# Mutations at the interface of a nanobody and a RidA family protein

The surface covered by the nanobody lay where several pieces of its target, a RidA family protein, met: the N-terminus and first strand, a neighboring strand, the end of a helix and the C-terminus. It offered acidic side chains, nonpolar side chains and exposed backbone.

Target sequence: MIERIKGSAPTRSRAVVHNGLVYTVAVSSDKKPDVYLQTRLALEAITRTLSEAGSDKSHILTATMYLADMSKKDDMNRAWDEWVDRNNAPQRACIGATLEGADLIEIVITAAQK

Starting nanobody (VHH) sequence: QVQLQESGGGLVQAGGSLRLSCAASGGTDRLRTMAWFRQAPGKAREFAAGIYVKSGSTDYEDSVKGRFTISRDNAKNTMYLQMNSLKPEDTAVYYCAAATRLVRRGYYSEERFDYWGKGTQVTVSS

The two are predicted to dock like this:
Amino acid sequence: MIERIKGSAPTRSRAVVHNGLVYTVAVSSDKKPDVYLQTRLALEAITRTLSEAGSDKSHILTATMYLADMSKKDDMNRAWDEWVDRNNAPQRACIGATLEGADLIEIVITAAQK
Amino acid sequence: QVQLQESGGGLVQAGGSLRLSCAASGGTDRLRTMAWFRQAPGKAREFAAGIYVKSGSTDYEDSVKGRFTISRDNAKNTMYLQMNSLKPEDTAVYYCAAATRLVRRGYYSEERFDYWGKGTQVTVSS
């Protein structure tokens, strides 16, 4: 059975849950041109969505970080390193990409339910 | 504050039927999982049946499968448990429970639920 958590648009789910796995994505709600801030806020949104889906940051399996400007990777890493569960670190990739509008980071997550 | 109130318990002969209700009020928009637990005399409180509020997907403890049916009327914010073919071992206090998250299927334990009713007694005589 597939369960869906609604987002802001009717054509995209904020999260999908199937077979004990959670799939979600986030960008920052604040579009200031600050990679550290946008990363921190996107990670906070992920934390709230994982909790609603019956998961948490200790149960993340994979994280893909889409970063608009790779020269800013150290700022993204600072926000990540402050937030991540060091005892349960996810498999992570960071990939440069053109992002929509003023988004500097987009984070795709697969996690396990608790 | 979410409040849950059970009703519909009582005394019934073996083989009979009862329908329990759980009325939810107070901030119910955030509820995602609801369930019935039961506590037989001298026993721990245990999961009986669960339902996901949005999809209507259900799950049952093995000893009640085929005899109990959980359902929900979203307009009334009321969950139901239809109990058929009742047996003396179904005698218990039945509790309504709710959570603001999707509780993992097959892992319905007490600590995963945030809100509880006070319970309603079901007694099945032989």

Residues are numbered sequentially along each chain, not by an antibody scheme. All structures and changes in binding described here were computed, and none was measured. In each round, a script mutated the current lead, meaning the best design so far, and the variant was compared with it.

## Round 1: Leu102 to Val and Arg104 to Gly

In CDR3, Leu102 rested against target Glu3 and Val17 and shared a backbone hydrogen bond with target Glu52, while Arg104 bonded to the backbone of target Gln113. The variant came out far behind in the prediction. It could not be placed reliably on the target, perhaps because two neighboring anchors had been shortened together.

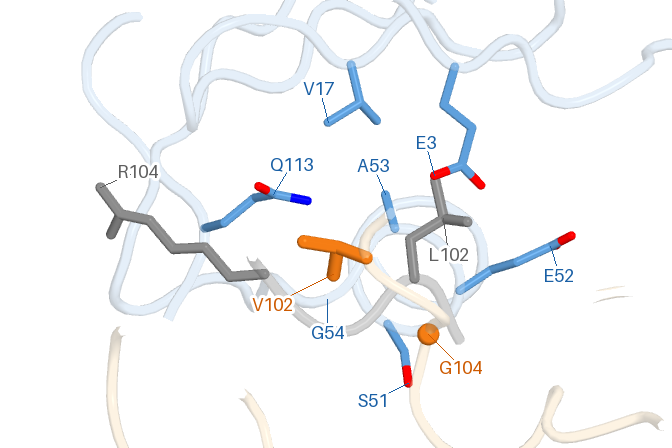
Leu102 to Val and Arg104 to Gly near target Glu3, Val17, Glu52 and Gln113, with old side chains gray, new ones orange and target residues blue. Each close-up shows one of several predicted models, with close polar atoms joined by dashes; the description keeps to bonds found in a majority of the models.

## Round 2: Tyr52 to His and Arg112 to Leu

Tyr52, in CDR2, lay against target Glu3, and Arg112, in CDR3, hydrogen-bonded to the backbone of target Lys114. Predicted affinity was lower. His52 added a hydrogen bond to target Glu3, but Leu112, with no side-chain donor, made no lasting contact. Arg104 also lost its bond to target Gln113, so the losses may have outweighed the gain.

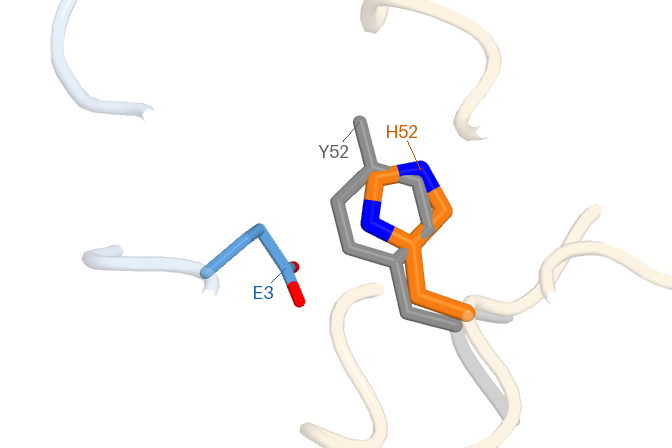
Tyr52 to His beside target Glu3.

## Round 3: Arg32 to Pro and Thr100 to Lys

Arg32, in CDR1, formed a salt bridge with target Glu52, which Thr100, in CDR3, only grazed. The calculation favored the pair, and it became the current lead. Neither new residue held a contact with the target, but Arg101 gained a hydrogen bond to target Ser51, and Arg105 met target Met1 and formed a salt bridge with target Glu3. The benefit was probably indirect, through the positioning of CDR3, and could not be assigned to either mutation.

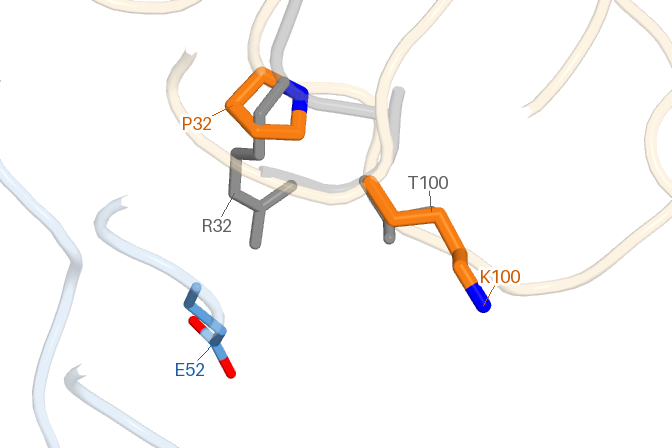
Arg32 to Pro and Thr100 to Lys near target Glu52.

## Round 4: Ser55 to Thr and Leu102 to Val

Ser55, in CDR2, hydrogen-bonded to target Glu3, and Leu102 now touched target Ile5 and Ala53 as well as Glu3 and Val17. The calculation strongly disfavored this variant and gave no dependable binding arrangement. Valine may be too short for that largely nonpolar patch, although it again came with a second mutation.

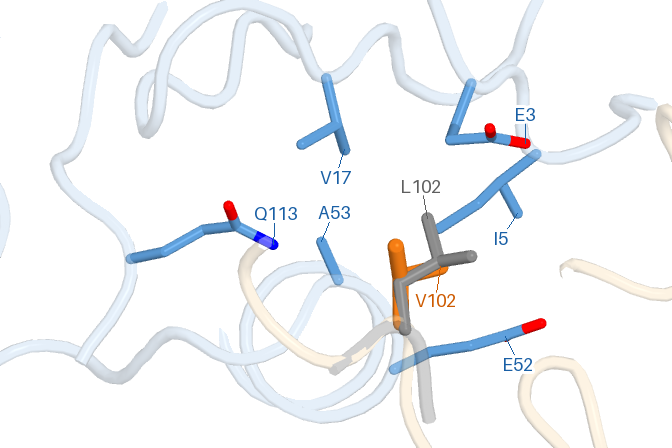
Leu102 to Val among target Glu3, Ile5, Val17 and Ala53.

## Round 5: Leu102 to Ile and Arg112 to Tyr

Leu102 occupied the same patch, and Arg112 still bonded to the backbone of target Lys114. Predicted affinity was essentially unchanged, and the current lead was retained. Ile102 kept the leucine's contacts and added a backbone hydrogen bond to target Gln113. Tyr112 merely brushed target Lys114, and Arg104 lost its bond to target Gln113, so gains and losses may have canceled.

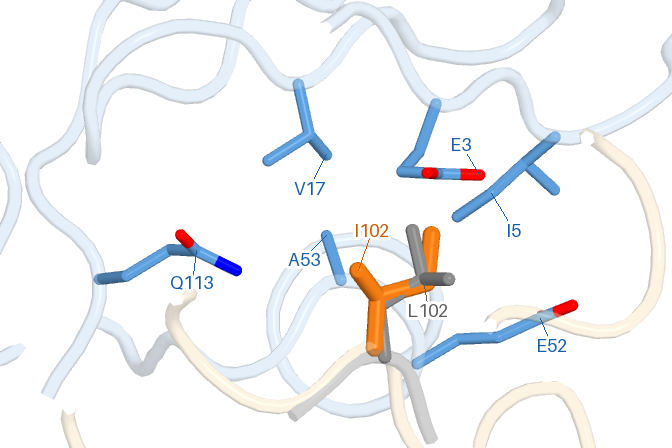
Leu102 to Ile among target Ile5, Val17, Ala53 and Gln113.

## Round 6: Ser55 to Thr and Arg101 to Gly

Ser55 bonded to target Glu3, and Arg101 to target Ser51 in the helix. This pair fell far behind in the prediction. Thr55 preserved its hydrogen bond, but Gly101 hardly reached the helix. Arg104 gained contact with target Gly20 but lost its bond to target Gln113, while Leu102 left target Ile5 and Arg105 lost its salt bridge. A flexible glycine may have loosened CDR3, though the threonine could have contributed.

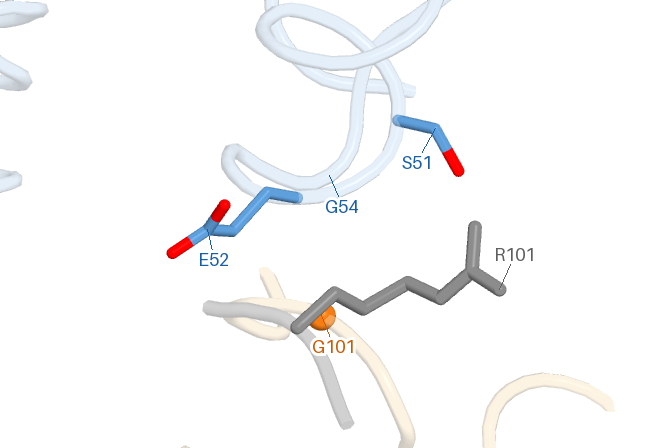
Arg101 to Gly near target Ser51, Glu52 and Gly54.

## Round 7: Ser55 to Lys

The short hydroxyl side chain of Ser55 reached the carboxylate of target Glu3. With lysine there, predicted affinity was much lower. No credible complex emerged, despite the complementary charge, which suggested that this site needed a compact hydrogen-bond donor more than a long cation.

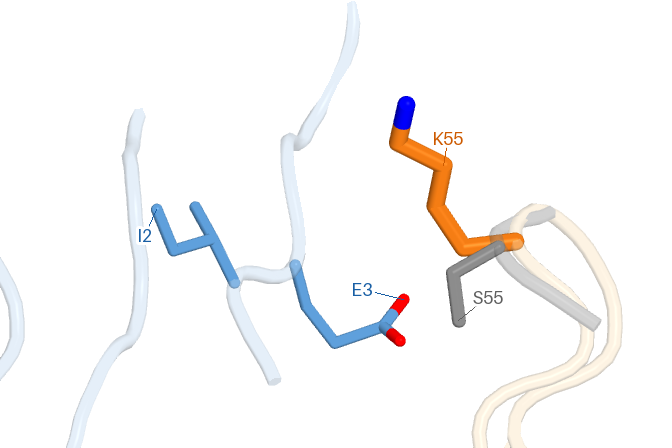
Ser55 to Lys beside target Ile2 and Glu3.

## Round 8: Arg104 to Trp

Arg104 lay along target Gln113 and hydrogen-bonded to its backbone. Tryptophan was heavily disfavored by the calculation. The nanobody's placement became uncertain, plausibly because a rigid, bulky ring could not reproduce the reach and bonding geometry of arginine.

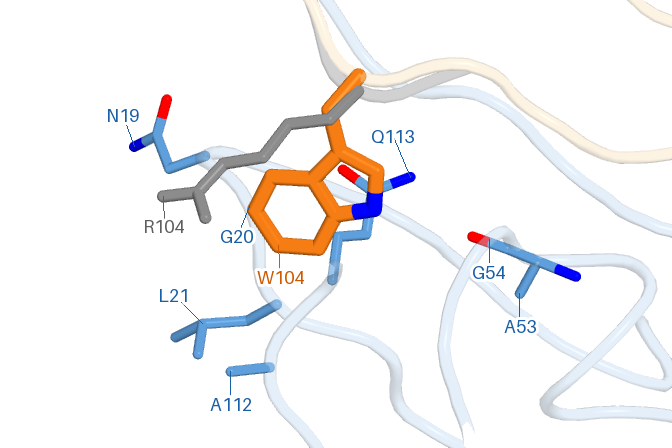
Arg104 to Trp, laid onto the earlier design's pose, near target Gly20, Ala53 and Gln113.

## Round 9: Ser57 to Met

Ser57, in CDR2, sat against target Met1. The mutant came out far behind in the prediction. Met57 kept that contact, Ser55 joined it, and Arg30 gained a salt bridge with target Glu52. However, Leu102 lost target Ile5, and Arg105 lost target Met1 and Glu3. The larger side chain may have shifted the nanobody at the expense of CDR3.

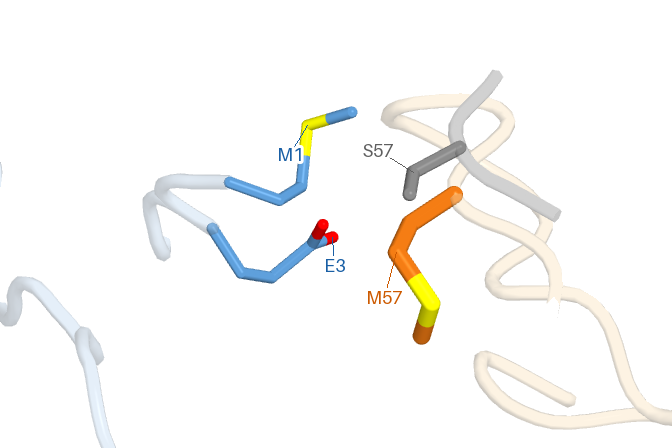
Ser57 to Met beside target Met1 and Glu3.

## Round 10: Leu102 to Ile

Leu102, lying against target Glu3, Ile5, Val17 and Ala53, was now mutated alone. Predicted affinity was higher, and this design became the current lead. Ile102 retained those contacts and the backbone bond to target Glu52, and again added a backbone bond to target Gln113. Lys54 of the nanobody also met target Arg4. Isoleucine branches close to the backbone, as valine does, but has leucine's volume, so it may have steadied the loop while filling the patch. The comparison with round 5 implied that Tyr112 had offset this benefit.

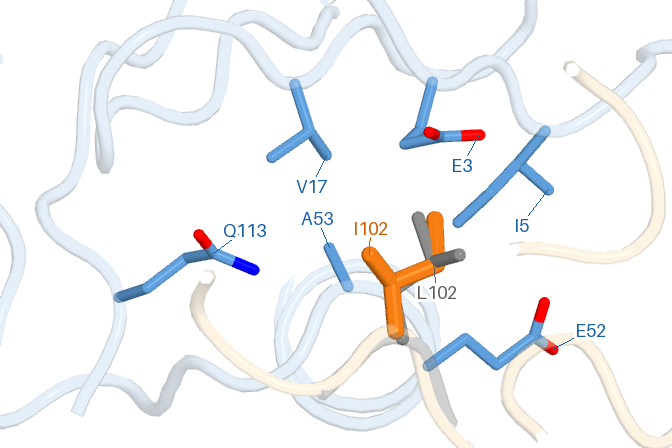
Leu102 to Ile with target Ile5, Val17, Glu52 and Gln113.

## Round 11: Arg104 to Gly and Arg112 to Glu

These arginines bonded to the backbone of target Gln113 and Lys114, respectively. Replacing both lowered predicted affinity sharply. The complex was no longer well defined, probably because neither new side chain could donate a hydrogen bond to the target's C-terminal segment.

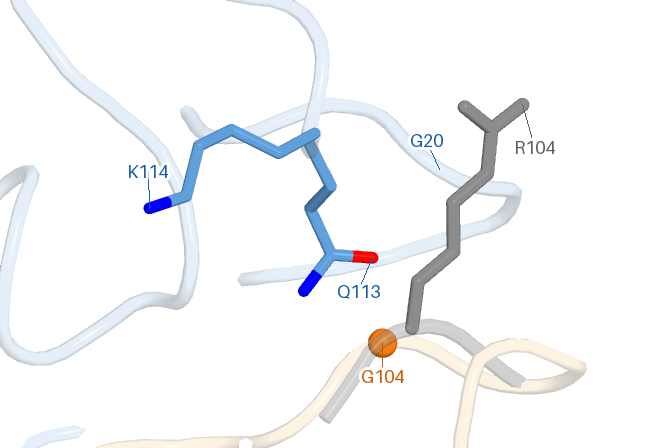
Arg104 to Gly near target Gly20, Gln113 and Lys114.

## Round 12: Arg101 to Ser and Arg104 to Gln

Arg101 hydrogen-bonded to target Ser51 and touched target Glu52 and Gly54, while Arg104 held the backbone of target Gln113. The calculation disfavored the variant. Ser101 touched only target Glu52, and Gln104 stayed against target Gln113 without the hydrogen bond. Both side chains may have lacked the necessary reach.

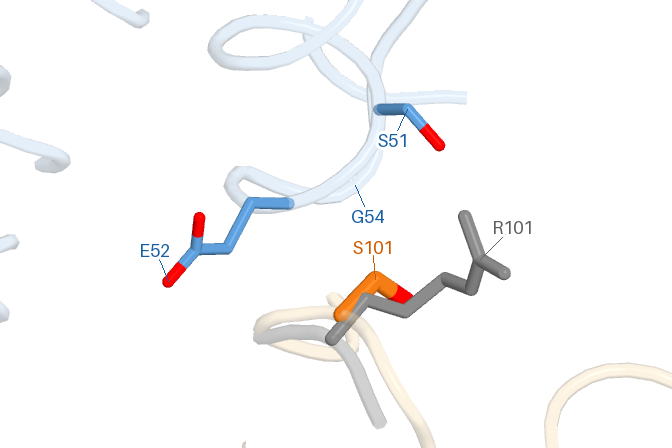
Arg101 to Ser near target Ser51, Glu52 and Gly54.

## Round 13: Arg104 to Leu

Arg104 supplied both nonpolar contact and a hydrogen bond at target Gln113. Leucine left the design far behind in the prediction. As with tryptophan, no trustworthy arrangement was found, suggesting that hydrophobic contact could not replace a long, charged donor.

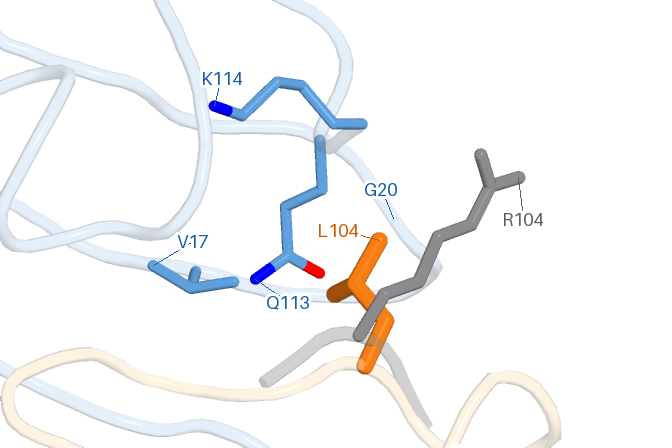
Arg104 to Leu, laid onto the earlier design's pose, near target Gly20, Gln113 and Lys114.

## Round 14: Arg30 to Lys and Tyr52 to Lys

Arg30, in CDR1, sat near the like charge of target Arg14, and Tyr52 lay against target Glu3. Predicted affinity was far lower. Lys30 made no persistent contact, Lys52 touched target Glu3 without forming a salt bridge, and Arg104 lost its bond to target Gln113. Losing the aromatic ring may have mattered, but the mutations were not separated.

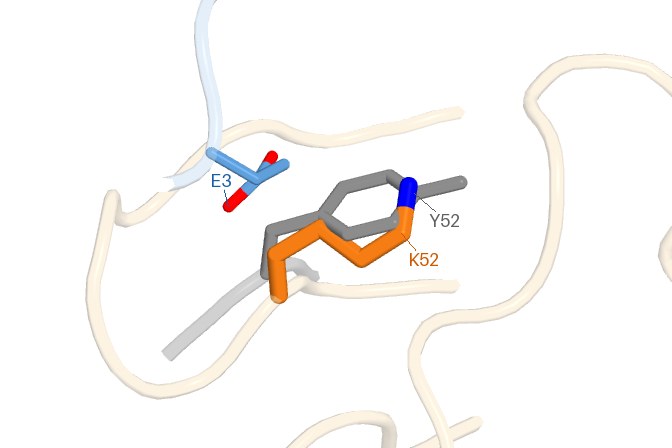
Tyr52 to Lys beside target Glu3.

## Round 15: Lys54 to Gly and Arg101 to Met

The nanobody's Lys54, in CDR2, touched target Arg4, while Arg101 bonded to target Ser51 and lay against target Glu52 and Gly54. The variant came out ahead in the prediction and became the current lead. The new glycine only skimmed target Glu3, and Met101 kept just the contact with target Gly54. Fewer contacts did not explain a gain. Removing lysine may have relieved repulsion from target Arg4, and methionine may have preserved enough of arginine's length, but neither was tested alone.

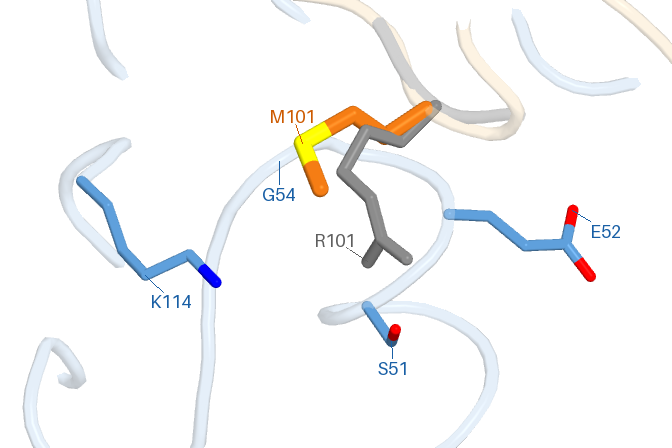
Arg101 to Met near target Ser51, Glu52, Gly54 and Lys114.

## Round 16: Ser57 to Ile

Ser57 still rested against target Met1. Isoleucine was disfavored by the calculation. It kept the same contact, leaving no evident cause, although the earlier methionine result also pointed to a poor tolerance for nonpolar bulk here.

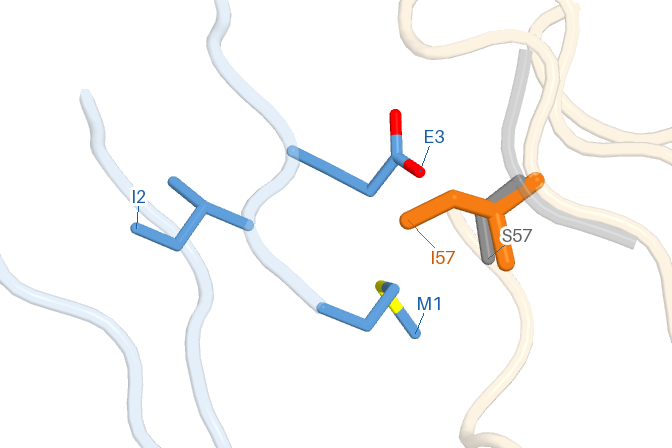
Ser57 to Ile beside target Met1, Ile2 and Glu3.

## Round 17: Ser55 to Arg and Ser57 to Gly

Ser55 bonded to target Glu3 through both side chain and backbone, and Ser57 touched target Met1. Predicted affinity dropped steeply. The nanobody could not be positioned with confidence, echoing the result with a long cation in round 7, though Gly57 may have shared responsibility.

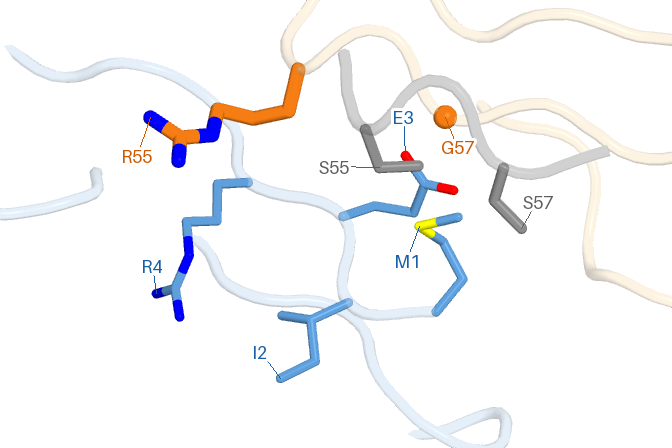
Ser55 to Arg and Ser57 to Gly along target Met1, Ile2, Glu3 and Arg4.

## Round 18: Tyr52 to His

Tyr52, resting against target Glu3, was this time replaced alone. The calculation strongly disfavored the change. His52 again formed a hydrogen bond to target Glu3, but Ile102 lost contact with target Val17. The larger tyrosine ring may have helped seat CDR3 in a way that the extra bond could not replace.

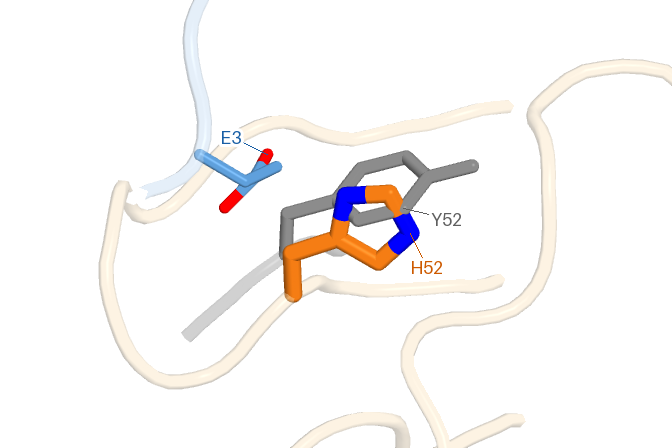
Tyr52 to His against target Glu3.

## The resulting design

The best design was that of round 15, carrying Arg32 to Pro, Lys54 to Gly, Thr100 to Lys, Arg101 to Met and Leu102 to Ile. Its predicted affinity was far higher than that of the start, and its interface was modelled with confidence.

Final sequence: QVQLQESGGGLVQAGGSLRLSCAASGGTDRLPTMAWFRQAPGKAREFAAGIYVGSGSTDYEDSVKGRFTISRDNAKNTMYLQMNSLKPEDTAVYYCAAAKMIVRRGYYSEERFDYWGKGTQVTVSS

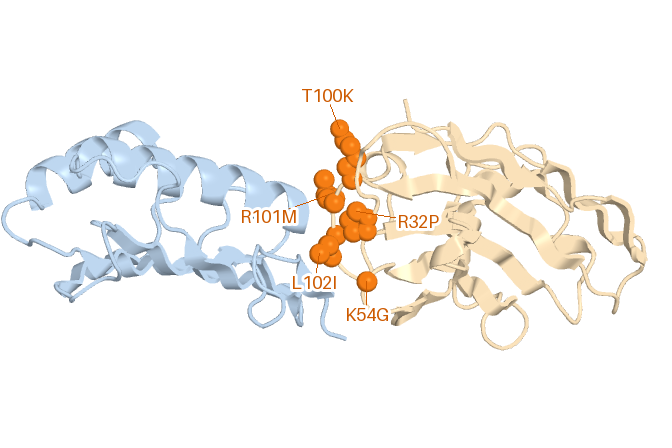
The whole final complex, with the target pale blue, the nanobody pale orange and side chains that differ from the start as orange spheres.

## What the target asked of a binder

The predictions favored a nonpolar anchor at nanobody position 102, covering target Glu3, Ile5, Val17 and Ala53, with backbone bonds to target Glu52 and Gln113. Isoleucine there was the only mutation shown to help on its own. At the target's C-terminus, they favored arginines at 104 and, less conclusively, 112 as long donors to backbone. Along its N-terminus, they favored the Tyr52 ring and the small Ser55 hydroxyl against target Glu3, and Ser57 beside target Met1. At 101, long side chains reaching target Gly54 appeared preferable, with no need for a charge, although every mutation there came with another.

The calculation argued against hydrophobic replacements at 104, long cations at 55, nonpolar bulk at 57 and histidine at 52. Valine at 102 and very short residues at 101 were also suspect, on the evidence of paired mutations. An added hydrogen bond or salt bridge did not ensure higher predicted affinity, particularly when CDR3 lost contacts elsewhere.